Researcher: The target is a wall-associated receptor kinase galacturonan-binding protein from the NPAAA clade, possibly just one domain of it. Its sequence is: MWWMRVILVLLLPFSFLFQQGTCSASTEQEHTCLPSSCGKISNISYPFRLKDDPIHCGDSRYELSCANNVTTLYLYSGKYHVQSINYNNFTIRLVDPGVQQSNCSSLPRYFLSRSDFCDTYEYEDKHCKDPYQAVVEEDPSALLFEHIVYLNCSHQVTNSPKYVNTSSCLNLNSKSKGYYIYAMAGDLIAQDFQVGCHVKLVTPTSWSGLQRNQVLSYDVMHKALVYGFDISWFNLPCKNLCGDSDYCSFNYTTEKLHCYRFCHNFWGGDRDDRFCGKIYLYLSILF

The starting design is a 91-residue minibinder: MLELKLGNVHIKIEFGEDASLVRVKIIDKETGEVKVIKRGVKTAEDAFKYAKDMVVRILKIELNLDEEAEEYIKIIFEALDKLKEEYEKSK

A model of the two together, with the target as the first chain:
């Protein structure tokens, strides 16, 4: 029975190799983070994971859910529909679930402003509610989204074209209660401040069409809501690259992260030295 | 620097050397909320303009203050205008 003994000898080494390969394959399957998908979102990868993905394949603060082929992201303010994820520039685009493309009377469900995010600046308190950023650089031109501000005014505003009348789409109790609802694209600035107007809702938009065109009607602003808004997880790769003590910048043109050291001991300054920036780098050599 | 205490709202506005930077810190002592915005600028004119815009944004939007914010904004803007005038004289 020579062939039976040869088969046993060959099968034993072969089984041992397969068992080691199986352990490697099993380890690879459990620790390998394959991209997930949900509806139109086809590449869900680190730092994001779906609820059913392995825990180590994402960060718990960046968990996404999938229901009825809709990918959702939970912020402190509420849950938002994911439109796209860009891993090259660390941005995710969201839409408020209250906004309907075919219905300009639909409104954002949630109040969301830049203060709900950790900007690239350090906040002195630890009340940042979400791990995302609304700004990638310290330059105001690096804002990821603009505000759309809804105002309830006790009077008609006739002296500012930024106060867009919403009555073409919104049918509220303004006639019966003597109040007027306006929407404003961009930040409420000092020039546009009106006594008797109160902010009732703030929502973000990253729609470039709003910036390029004169805003003449609420219908245009509703298109900006339908497009949605970008937020960033920029601080996560920055922390990983630069640590806690160095600052990080992202160049949108080159799509590169750069670490730099803050200068300390700016002599004669009363400012917070944690943000010395590039302007003060040469002064630090004097110490 | 401009520092104001308006009821429970404390405001600190700082400018970098030659007004190259603006930092606005607003504390609501009643709630304990702290809002800080810091921005690099190219001109002193922009620094004071952005300081006003940041004050309005923080008080009206981020702290969600209503009638109190309107009075505070007026006071802060008058103080910023005076500080800008002093800056221009010293330049």
């Amino acid at each position: 029975m020579w062939w039976m003994r040869v088969i046993l000898v060959l099968l034993l080494p072969f089984s041992f190799l397969f068992q080691q390969g199986t352990c490697s394959a099993s380890t690879e399957q459990e620790h390998t983070c394959l991209p997930s998908s949900c509806g139109k979102i086809s590449n869900i990868s680190y730092p994001f994971r779906l609820k059913d993905d392995p825990i180590h394949c994402g960060d718990s603060r960046y968990e996404l859910s999938c229901a009825n082929n809709v990918t959702t992201l939970y912020l402190y303010s509420g849950k938002y529909h994911v439109q796209s994820i860009n891993y090259n520039n660390f941005t995710i685009r969201l839409v408020d679930p209250g906004v309907q493309q075919s219905n300009c009377s639909s409104l954002p469900r949630y109040f969301l402003s830049r203060s709900d995010f950790c900007d690239t600046y350090e906040y002195e308190d630890k009340h940042c509610k979400d791990p995302y950023q609304a700004v990638v650089e310290e330059d105001p031109s690096a804002l990821l989204f603009e505000h759309i501000v809804y105002l309830n005014c006790s009077h008609q505003v006739t002296n500012s074209p930024k106060y867009v009348n919403t009555s073409s789409c919104l049918n509220l109790n303004s006639k019966s209660k003597g109040y007027y609802i306006y929407a404003m694209a961009g930040d409420l600035i000092a020039q546009d401040f009106q006594v008797g107007c109160h902010v009732k809702l703030v929502t973000p938009t990253s729609w470039s069409g709003l910036q390029r065109n004169q805003v003449l009607s609420y219908d245009v602003m509703h298109k900006a809501l339908v497009y949605g808004f970008d937020i960033s997880w920029f601080n996560l790769p920055c922390k990983n690259l630069c640590g806690d003590s160095d600052y990080c910048s992202f160049n949108y043109t080159t799509e590169k992260l750069h670490c730099y050291r803050f200068c300390h001991n700016f002599w004669g300054g009363d400012r917070d030295d944690r943000f010395c920036g590039k302007i003060y780098l040469y002064l630090s050599i004097l110490f | 620097m401009l520092e104001l205490k308006l009821g429970n709202v404390h405001i600190k506005i700082e400018f970098g050397e030659d007004a190259s930077l603006v930092r606005v810190k607003i504390i609501d002592k009643e709630t304990g909320e702290v809002k800080v915005i810091k921005r690099g600028v190219k001109t002193a004119e922009d620094a004071f303009k952005y300081a006003k815009d940041m004050v309005v944004r923080i008080l009206k939007i981020e702290l969600n203050l209503d009638e109190e914010a309107e009075e505070y904004i007026k006071i802060i803007f008058e103080a910023l205008d005076k500080l800008k005038e002093e800056y221009e004289k010293s330049k």

Where does it sit?

Modeller: Mainly against target residues D187 to V202, a stretch mixing hydrophobic and charged side chains, with the regions around S115 and E124 alongside. All structures and binding outcomes here are computed predictions, not measurements.

Researcher: The starting design is the running best, then. What does E70V do in the binder's second helix?

Modeller: Predicted affinity falls, so E70 stays. The glutamate lies against target F193 and V195 and hydrogen-bonds to the backbone of G196. Valine is shorter and its side chain cannot make that bond, which may explain the loss, though the mutant has no reliable placement to inspect.

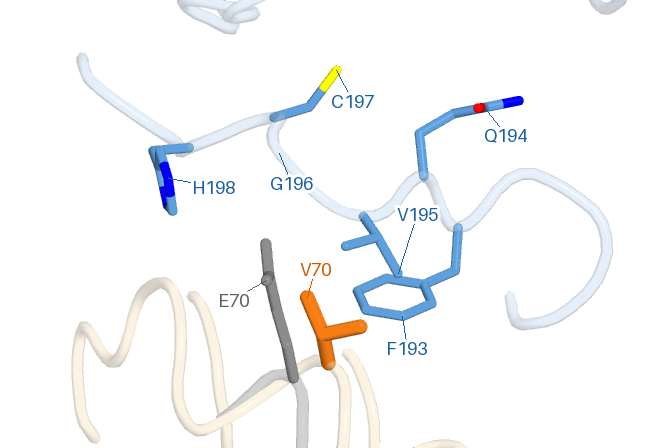
E70V near target F193, V195 and G196, with the old side chain gray, the new one orange and target residues blue. Here and below, any dashes link polar atoms that lie close in one sampled model; some don't hold up in repeat predictions, and the text doesn't count them.

Researcher: And R57H, in the first helix?

Modeller: This mutant is predicted to bind worse and is set aside. Binder R57 forms a salt bridge with target D187, despite the positive target R114 nearby. Histidine is shorter and mostly neutral, so it probably gives up that bridge, but its position is uncertain.

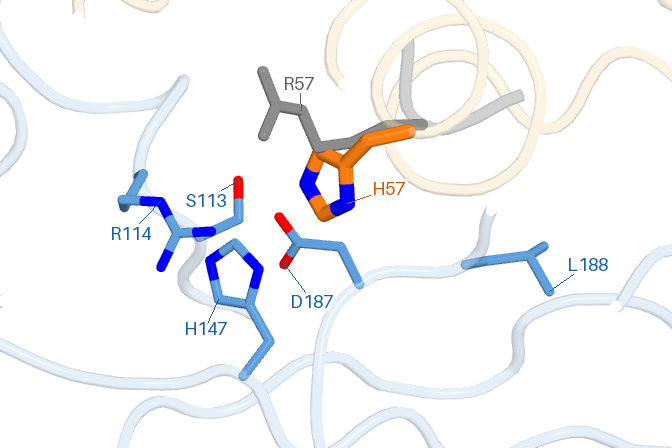
R57H with target R114, D187 and L188.

Researcher: What about E17K in a loop, together with F77V in the second helix?

Modeller: The pair is predicted to weaken binding, leaving the running best unchanged. Binder E17 has no lasting contact with the target, while F77 rests on target A190. A smaller valine might not reach that far, but the mutant's docking is unclear, and neither swap is tested alone.

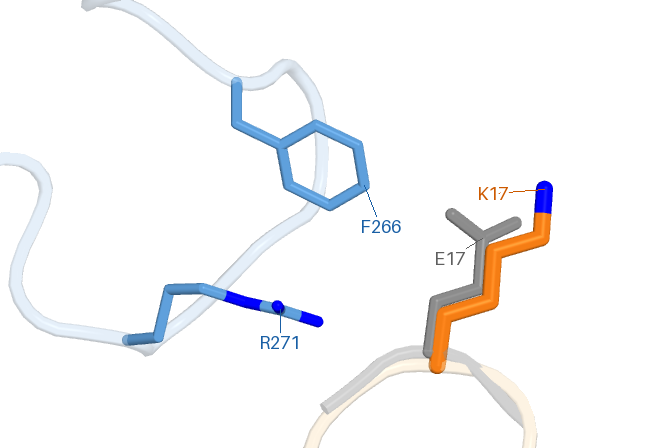
E17K overlaid on the earlier pose, with target F266 and R271.

Researcher: How about K60S in the first helix, with D66S in the following loop?

Modeller: Predicted affinity rises sharply, and this mutant becomes the running best. Binder K60 lies against target L188 and F193 and hydrogen-bonds to the C197 backbone, whereas S60 only grazes L188 and V199. Binder D66 rests on target H198. S66 keeps that contact, adds V199 and hydrogen-bonds to its backbone. Binder E70 also gains a hydrogen bond to target H198. Smaller side chains may let the loop settle against the target strand, though the credit belongs to the pair.

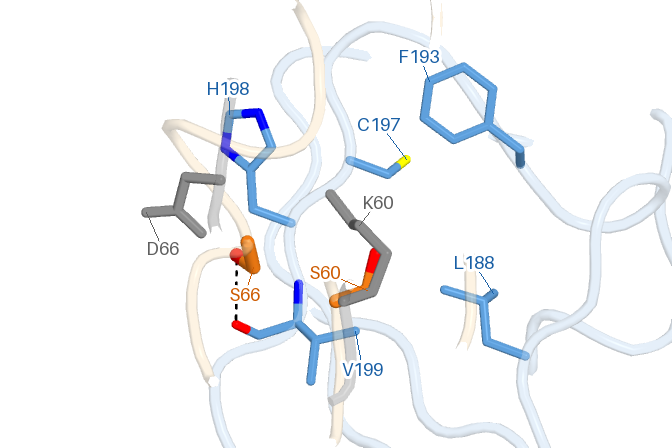
K60S and D66S with target L188, F193, C197, H198 and V199.

Researcher: What happens with K5N, in the binder's first strand?

Modeller: It is predicted to bind better, so N5 joins both serines in the running best. Neither lysine nor asparagine touches the target consistently here, so the contacts do not explain the gain.

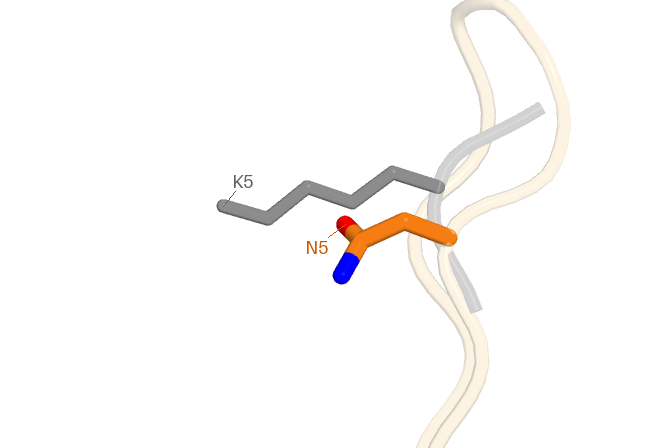
K5N, with no target residue near enough to be drawn.

Researcher: And I37K in the fourth strand, combined with S66V in the loop?

Modeller: By the model, that mutant is far less likely to bind, and both swaps are dropped. Binder I37 leans on target E122 and Y123, while K37 merely brushes E122. V66 loses serine's hydrogen bond to the target V199 backbone and only skims H198 and K200. Elsewhere, binder I61 leaves target D187 and L188, and binder R57 is no longer near target R114. That suggests a wider shift of the interface, which either swap could cause.

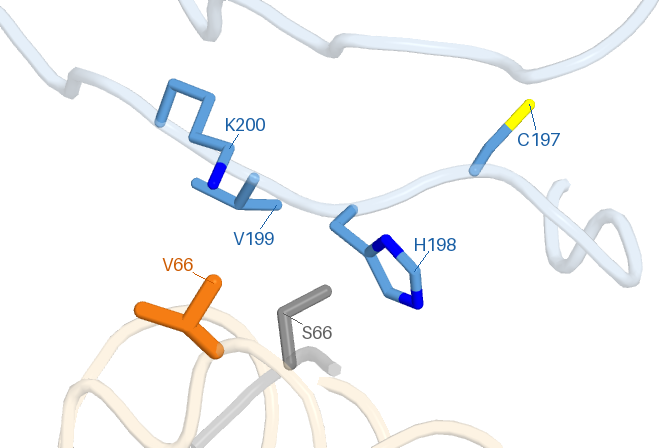
S66V with target H198, V199 and K200.

Researcher: What do K52F and I61S do together in the first helix?

Modeller: They are predicted to weaken binding greatly, so neither is kept. Binder K52 hardly reaches target A190, but I61 nestles against target D187, L188 and V202. Serine would remove much of that hydrophobic surface. Still, the mutant cannot be placed with confidence, and K52F may contribute too.

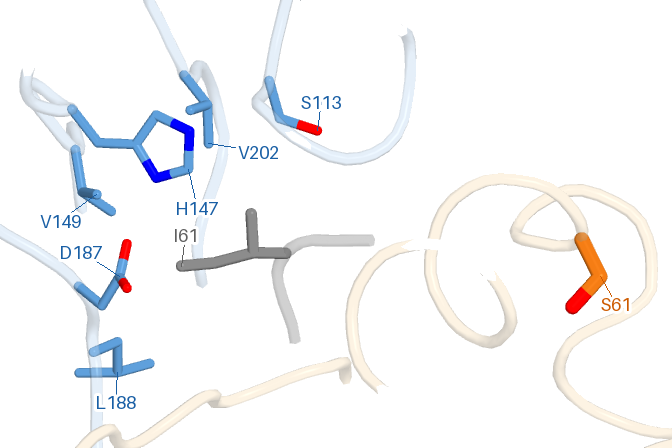
I61S overlaid on the earlier pose, with target D187, L188 and V202.

Researcher: What about S66T alone, in the loop?

Modeller: Predicted affinity falls steeply, and S66 stays. Threonine retains a hydroxyl, yet it makes only a glancing contact with target H198 and loses both the packing and the backbone hydrogen bond at V199. Threonine and valine both branch close to the backbone, so this spot may be too tight for a branched side chain.

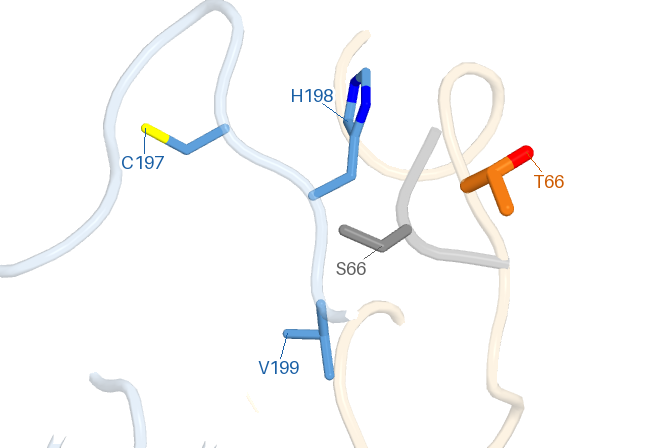
S66T with target C197, H198 and V199.

Researcher: And K52L alone, in the first helix?

Modeller: The mutant is predicted to bind far worse, so K52 remains. The lysine's faint contact with target A190 does not account for this, and there is no dependable pose for the leucine mutant. The result also cautions against blaming I61S alone earlier, since that mutant had a hydrophobic residue at position 52 as well.

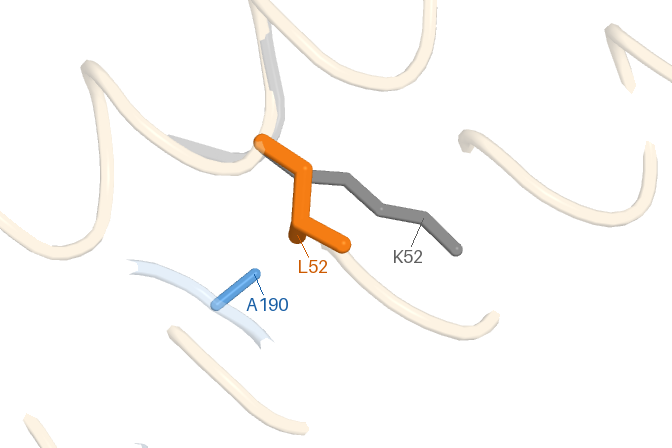
K52L with target A190.

Researcher: How does the neighbouring swap, D53S, fare?

Modeller: Binding becomes much less likely, by the model, and the running best keeps D53. The aspartate sits against target I189 and hydrogen-bonds to the backbone of A190. Serine is uncharged and may be too short to hold that bond, although the mutant's placement is unresolved.

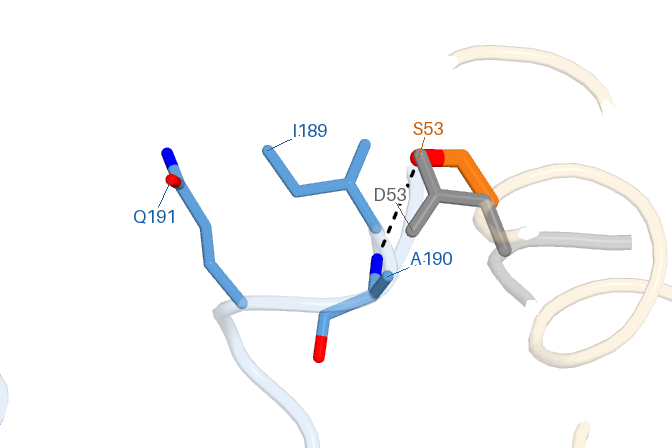
D53S with target I189, A190 and Q191.

Researcher: What does E62D do, further along that helix?

Modeller: It is predicted to strengthen binding and is carried into the running best. Binder E62 touches target S115 and Y123, with a hydrogen bond to Y123. D62 gives up Y123, stays against S115 and hydrogen-bonds to it through the binder's backbone. The charge is unchanged, so the shorter side chain may help by letting the helix approach S115.

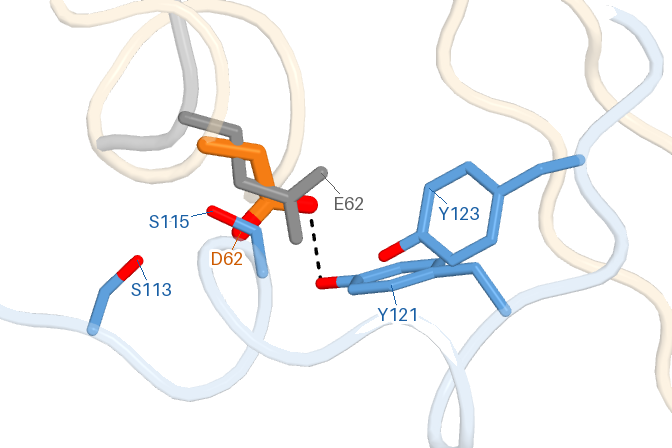
E62D with target S115 and Y123.

Researcher: And S60R, also in the first helix?

Modeller: Predicted affinity falls a long way, so S60 is retained. Serine only lightly touches target L188 and V199, and the arginine mutant finds no convincing pose. Arginine and the original lysine are both long and positive, so bulk or charge may be unwelcome here, even though lysine makes more contact than serine.

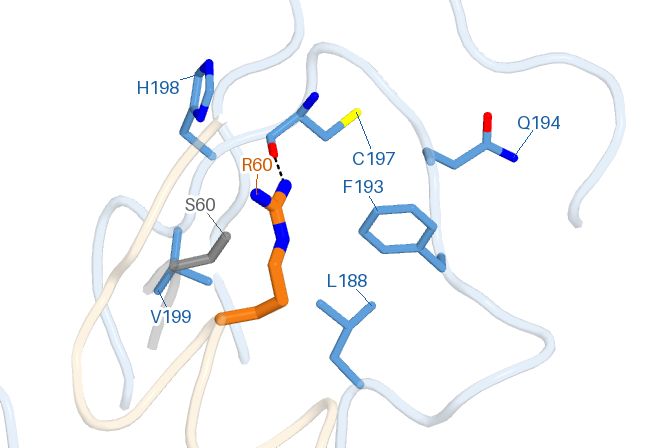
S60R with target L188, F193 and V199.

Researcher: What about K25I, in the binder's third strand?

Modeller: Predicted affinity is about the same, and the running best stands. Neither side chain makes a steady contact with the target, which fits the lack of effect.

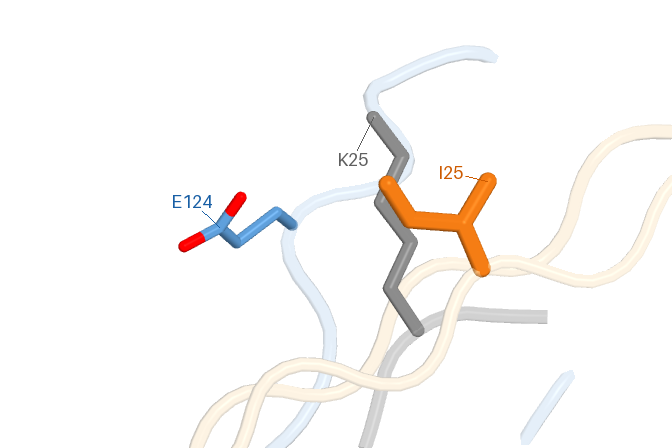
K25I with target E124.

Researcher: And K25H at the same position?

Modeller: By the model, it is about as likely to bind as the running best, which keeps K25. Histidine, like lysine, has no persistent target contact, so this position appears tolerant.

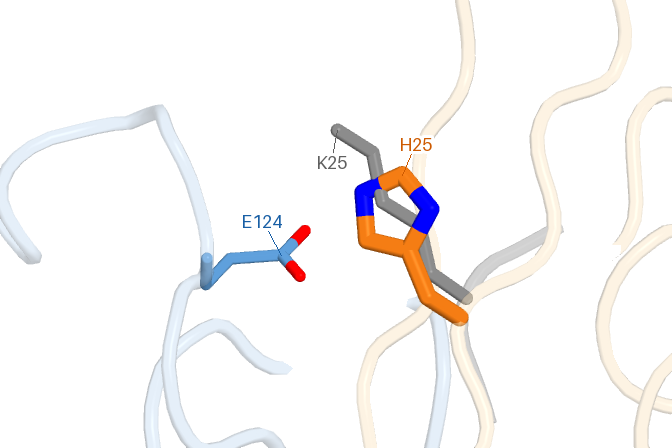
K25H with target E124.

Researcher: Which design comes out best overall?

Modeller: The one carrying K5N, K60S, E62D and D66S. It is predicted to bind far better than the start, with a confidently modelled interface. Its sequence is: MLELNLGNVHIKIEFGEDASLVRVKIIDKETGEVKVIKRGVKTAEDAFKYAKDMVVRILSIDLNLSEEAEEYIKIIFEALDKLKEEYEKSK

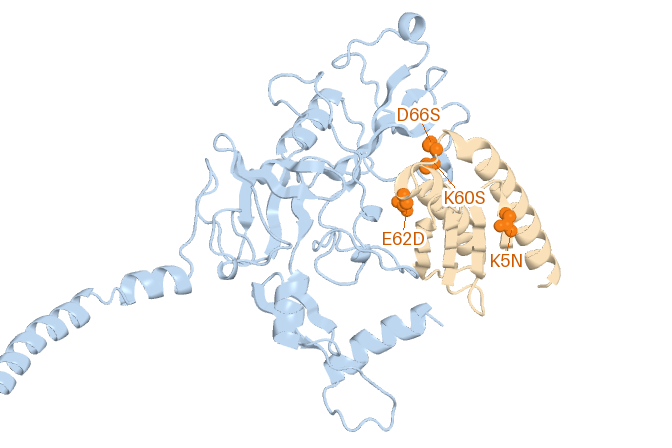
The final complex, with the target pale blue, the binder pale orange and side chains that differ from the start as orange spheres.

Researcher: So what does this target want from a binder?

Modeller: The predictions favor polar groups that reach the target's backbone: binder D53 to A190, S66 to V199 and E70 to G196. They also favor a long positive side chain, R57, facing target D187. Around these, binder V56, I61, I73 and F77 supply hydrophobic contact across target L188, A190, F193 and V202, though no mutant isolates their roles.

Compact residues do best at the first helix's end and the following loop: serine at 60 and 66, and aspartate over glutamate at 62. Binder N5 and K52 are favored for reasons the contacts leave open. The predictions argue against valine or threonine at 66, arginine at 60, a hydrophobic residue at 52, and trading the charged side chains at 53, 57 or 70 for shorter, neutral ones.